Our target is a DUF5085 family protein from Macrococcus canis. The site we are looking at is built mostly from strands and loops, and it mixes nonpolar side chains with acidic ones. The binder is an antibody Fv, a heavy variable domain paired with a light one.

Here is the target sequence: MPEIDMILLPDCAKIELELEKDTWLSDFYEINNFFIDREYYQTGPVVFTKEFLSLDADKYIVYVPLNKEIQDIPELKLQYEELLHVLPTVSTKCLDEDDFEAAYESIREFCKESDLIITNNNFYHVMLDYPGGVLFEIHAQVEAGDSFE

And here is the starting design: VH: DVQLQESGPSLVKPSQTLSLTCSVTGDSITNELYSWIRKFPGNRLEYMGFVLYNIFTFYNPSLKSRISITRDTSKNQYYLDLNSVTTEDTATYYCANDLFEYWGQGTLVTVSA VL: DIVLTQSPATLSVTPGNSVSLSCRASQSVSRLLHWYQQKSHESPRLLIKYATKLASGIPSRFSGSGSGTDFTLSINSVETEDFGMYFCQQLKKLGMTFGGGTKLEIK

All the structures are computer models and all the outcomes are calculated, so take whatever I say about binding as a prediction, with no measurement behind it. Residues are numbered sequentially along each chain, without a standard antibody scheme. I call antibody residues heavy or light, and the others belong to the target.

At the start, heavy CDR-H2 lies against target I4, P88, L116 and residues near the C terminus. The light chain covers target M6, L8 and P10, while light R31 and light K53 form salt bridges with target D11. Each variant is made from the best design so far and compared with it.

We begin with heavy L33M, in CDR-H1, which ranks about level with the start. Leucine rests against target L87, and so does methionine. One nonpolar side chain seems to stand in for the other, and we keep the leucine.

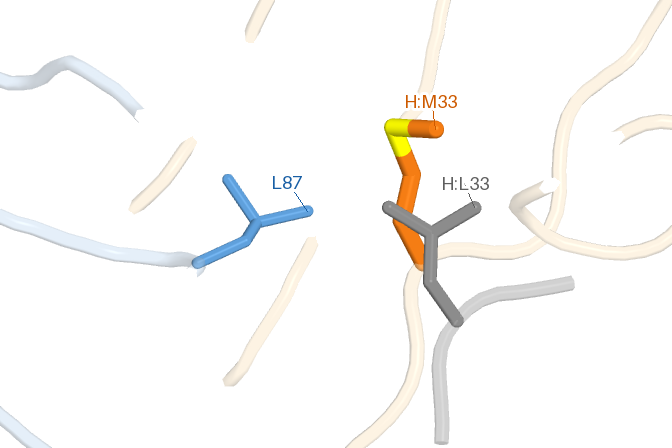
Heavy L33M beside target L87, with the old side chain in gray, the new one in orange and the target in blue. These views use one predicted model apiece and draw its polar contacts as dashes; some don't hold up in repeat predictions, and the text doesn't count them.

Now take light S30Y, in CDR-L1: a large predicted gain. The serine only grazes target T43, whereas the tyrosine lies against G44 and P45 in a target loop. Glycine leaves the backbone accessible and proline offers a nonpolar ring, so together they plausibly make a good seat for an aromatic side chain. The gain comes even though light K53 loses its salt bridge to target E82. This becomes the best design so far.

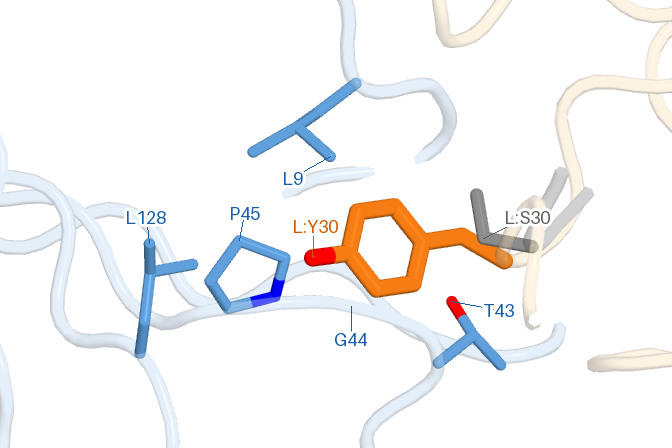
Light S30Y with target L9, T43, G44, P45 and L128.

In CDR-L3, light L91R ranks lower. The leucine sits against target L8, but the arginine only brushes L8 and M6. Light M96 also loses its contact with target M6, although heavy Y53 picks one up with target P88. A charged group is probably a poor replacement on this nonpolar stretch of strand, and the leucine stays.

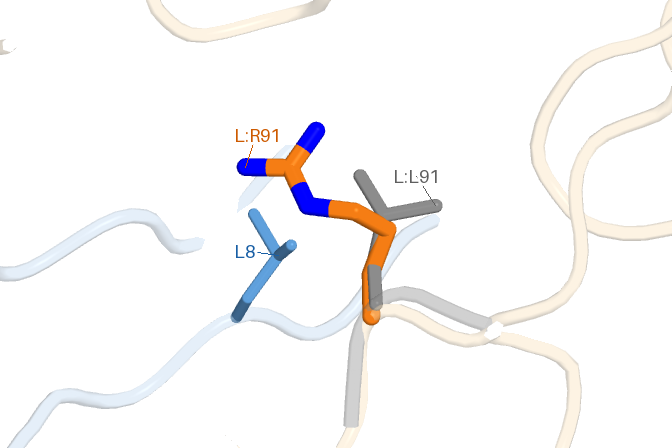
Light L91R with target L8.

Heavy L52T, in CDR-H2, brings a predicted gain. The leucine touches target P88, yet the threonine has no lasting contact with the target, so we have to look around it. Heavy F50 now meets target L87, heavy N54 meets target E143, and heavy L99 meets target L83. Meanwhile heavy Y53 lets go of target E143, and heavy F56 of target V142. The smaller side chain may allow the heavy loops to settle more favorably. We carry the threonine forward along with light Y30.

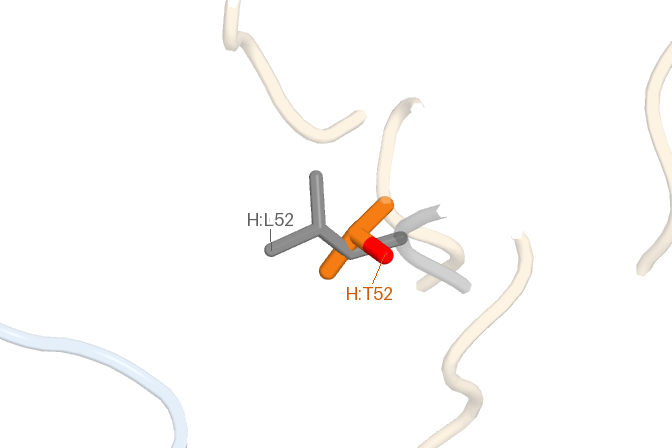
Heavy L52T, with the old binder laid onto the new pose and no target residue near enough to draw.

What about light Y50H, in CDR-L2? It ranks far lower. Both tyrosine and histidine lie against target P10 and L83, so the contacts alone don't explain the drop. Perhaps the smaller, more polar ring covers these nonpolar residues less well. We keep the tyrosine.

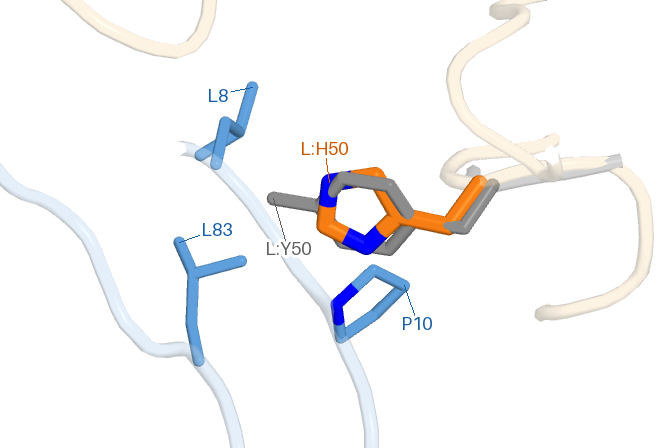
Light Y50H with target L8, P10 and L83.

Back in CDR-L1, light Y30K gives a large predicted loss. The tyrosine rests on target G44 and P45, but the lysine variant cannot be placed reliably, so I can't tell you what it touches. Losing the flat ring is a reasonable guess at the cause, and the substitution is dropped.

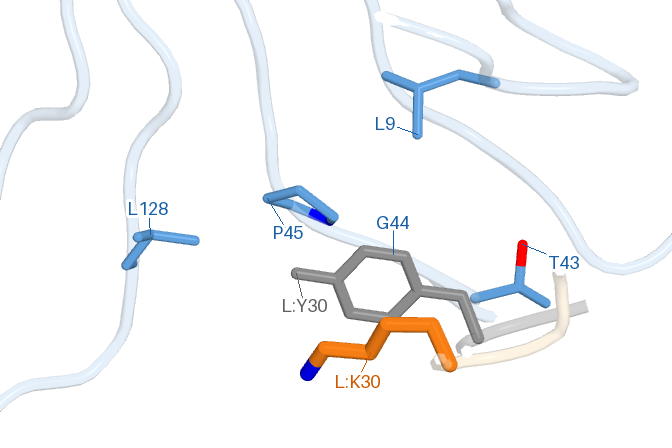
Light Y30K with target L9, T43, G44, P45 and L128.

With heavy F56S, in CDR-H2, the design ranks lower. Phenylalanine sits among target I4, P88 and L116, while serine hardly reaches I4 and L116. Elsewhere, heavy T52 gains target P88 and light Y50 gains target L8, but heavy F50, I55 and L99 lose target L87, F148 and L83, respectively. Serine is probably too small and polar for this hydrophobic patch. Phenylalanine remains.

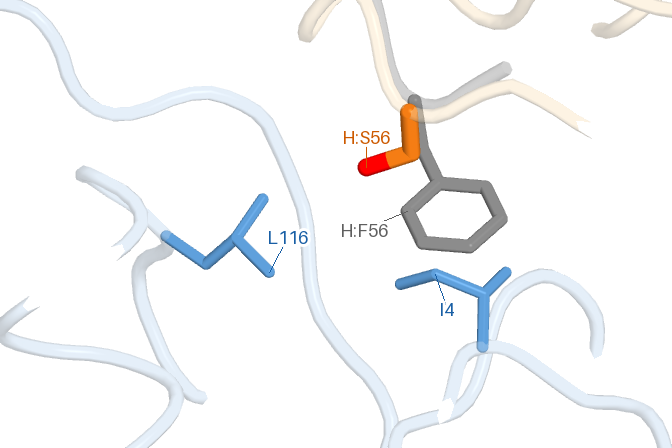
Heavy F56S with target I4 and L116, the old binder laid onto the new pose.

Light Y30F leaves the ranking essentially unchanged. Phenylalanine lies on target G44 and P45 just as tyrosine does. Put that beside the serine and lysine results, and it suggests that the ring does the work while the hydroxyl adds little. The best design so far keeps its tyrosine.

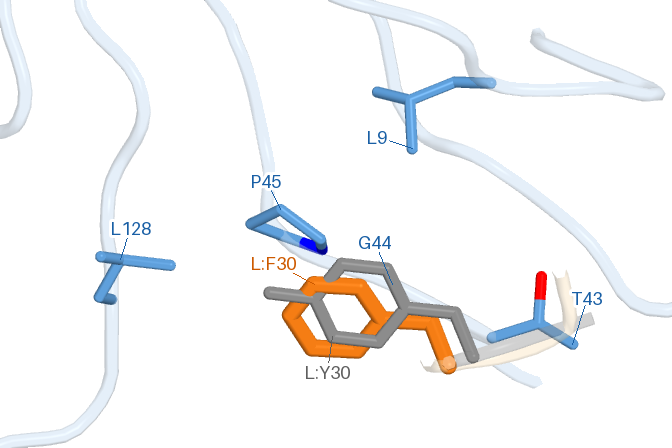
Light Y30F with target L9, T43, G44, P45 and L128.

Heavy F56L comes out about even with the best design so far. Leucine holds on to target P88 and L116 but gives up I4. As in the serine variant, light Y50 gains target L8, and heavy F50, I55 and L99 lose the same contacts. That is a useful comparison: those surrounding losses occur here with no predicted penalty, so serine's trouble more likely lies at heavy position 56 itself. We stay with phenylalanine.

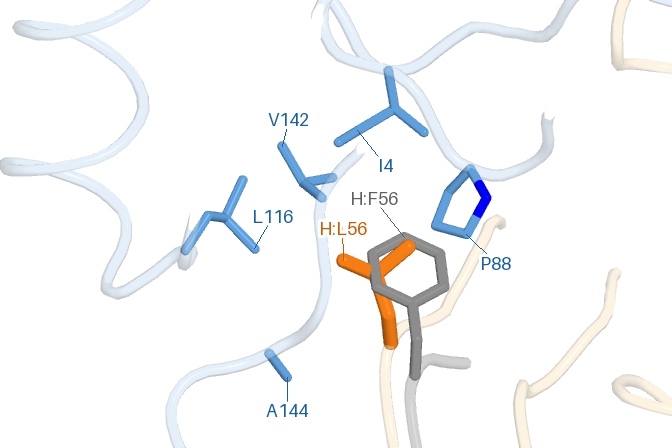
Heavy F56L with target I4, P88, L116, V142 and A144.

At the same position, heavy F56I shows neither a predicted gain nor a loss. Isoleucine keeps target P88 and L116, trading I4 for V142, E143 and A144. Light Y50 again gains target L8, and heavy F50 loses target L87. Notice that touching more residues need not raise the rank. This patch appears to accept several shapes of sizable hydrophobic side chain, and phenylalanine is retained.

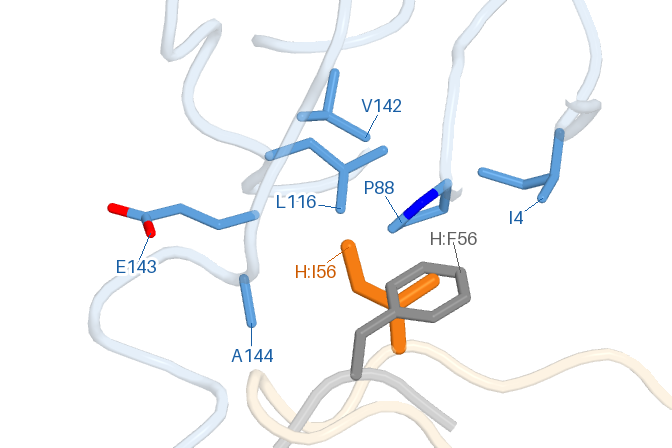
Heavy F56I with target I4, P88, L116, V142, E143 and A144.

Over in CDR-L3, light K92D ranks far lower. Lysine and aspartate each only skim target M6, and the one contact lost is between light R31 and target P10. That hardly accounts for so large an effect. The substitution does reverse a charge, and the target is rich in acidic residues, so longer-range repulsion is one possibility. The lysine stays.

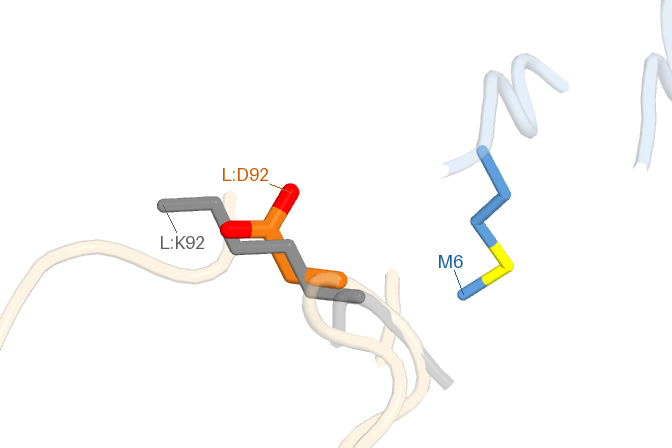
Light K92D with target M6.

The variant light Y50I is a predicted loss. Isoleucine still meets target P10 but no longer reaches L83, and light R31 also slips off P10. Since histidine keeps both of the tyrosine's contacts and still ranks far lower, reach cannot be the whole story. I would infer that the broad tyrosine ring fits here in a way neither replacement matches. We leave it in place.

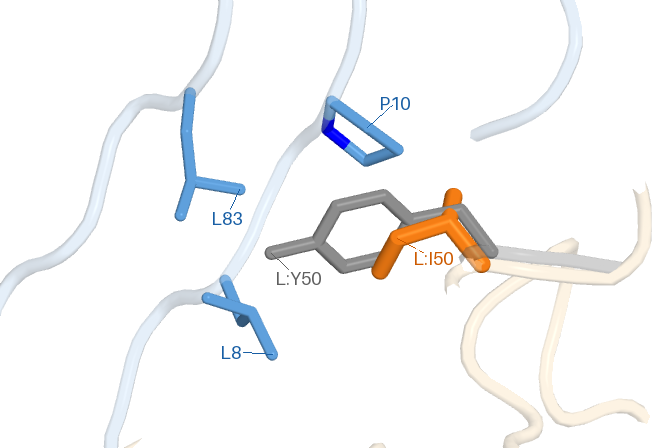
Light Y50I with target L8, P10 and L83.

Light M96Y, in CDR-L3, ranks higher. Like the methionine, the tyrosine lies against target M6. Around it, heavy L99 shifts from target L83 to L8, and light Y50 also picks up L8. The larger, stiffer side chain may fill the space beside target M6 better and help its neighbors close around the strand. This is now the best design so far.

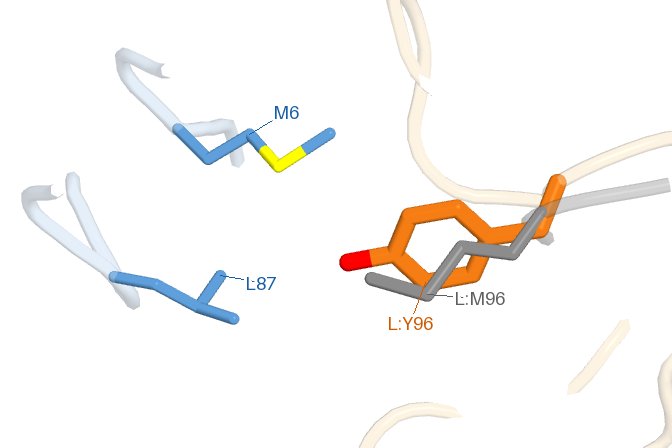
Light M96Y with target M6 and L87.

On that background, heavy L33N makes no real difference to the ranking. Leucine rests against target L87, while asparagine makes only glancing contact. Together with the methionine result, this suggests that the position contributes little to predicted binding. The leucine is kept.

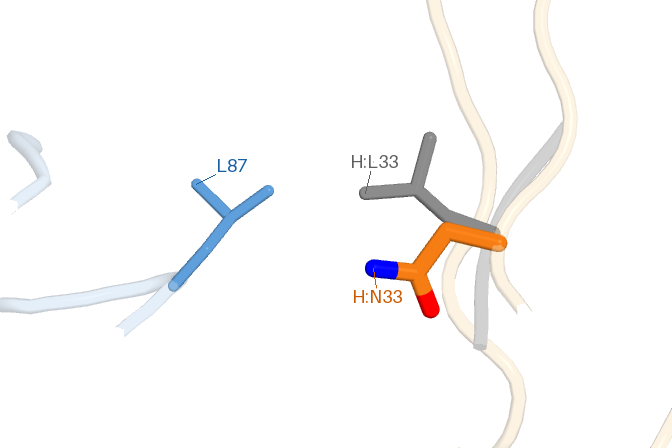
Heavy L33N with target L87.

Heavy N54R, in CDR-H2, ranks about the same. Asparagine touches target E143 and hydrogen-bonds to it. Arginine also touches it, with a salt bridge replacing that hydrogen bond, while light Y50 loses target L8. One polar interaction may simply be paying for another, since charged groups must shed water in order to pair. We keep the asparagine.

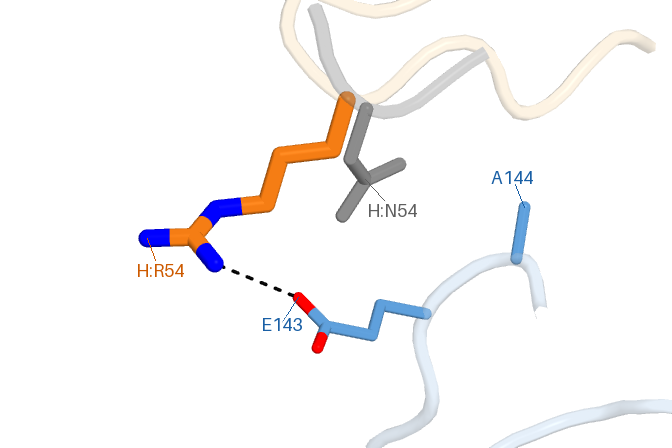
Heavy N54R with target E143 and A144.

So the best design overall carries light S30Y, heavy L52T and light M96Y. It ranks far higher than the start, and its interface is predicted with confidence.

Here is its sequence: VH: DVQLQESGPSLVKPSQTLSLTCSVTGDSITNELYSWIRKFPGNRLEYMGFVTYNIFTFYNPSLKSRISITRDTSKNQYYLDLNSVTTEDTATYYCANDLFEYWGQGTLVTVSA VL: DIVLTQSPATLSVTPGNSVSLSCRASQSVYRLLHWYQQKSHESPRLLIKYATKLASGIPSRFSGSGSGTDFTLSINSVETEDFGMYFCQQLKKLGYTFGGGTKLEIK

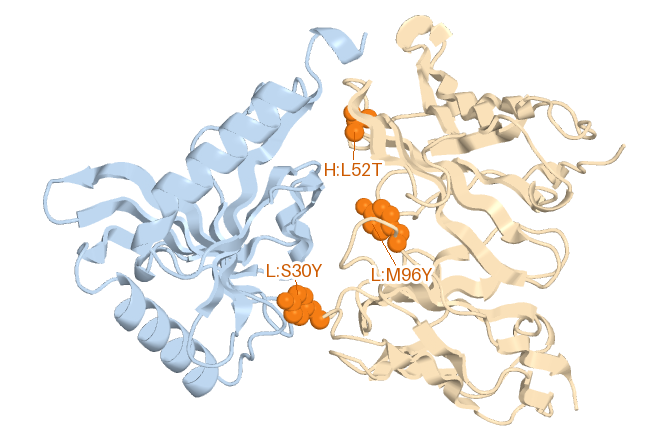
The whole final complex, with the target in pale blue, the binder in pale orange and the side chains that differ from the start as orange spheres.

What does this target want from a binder? On the light chain, the predictions favor aromatic rings: tyrosine or phenylalanine at light 30 against target G44 and P45, tyrosine at light 50 across target L8, P10 and L83, and tyrosine at light 96 beside target M6. They also favor keeping light L91 on target L8. Light L32 and L94 add nonpolar contacts, and light R31 and K53 pair with target D11, though no variant tests those positions.

On the heavy chain, they favor phenylalanine, leucine or isoleucine at heavy 56 against target P88 and L116, and threonine over leucine at heavy 52. Heavy F50, I55 and L99, also untested, extend the nonpolar surface. Heavy 54 can meet target E143 with asparagine or arginine, and heavy 33 tolerates both replacements tried.

The changes the predictions warn against are serine or lysine at light 30, histidine or isoleucine at light 50, arginine at light 91, serine at heavy 56, and aspartate in place of light K92, even though that lysine scarcely reaches the target.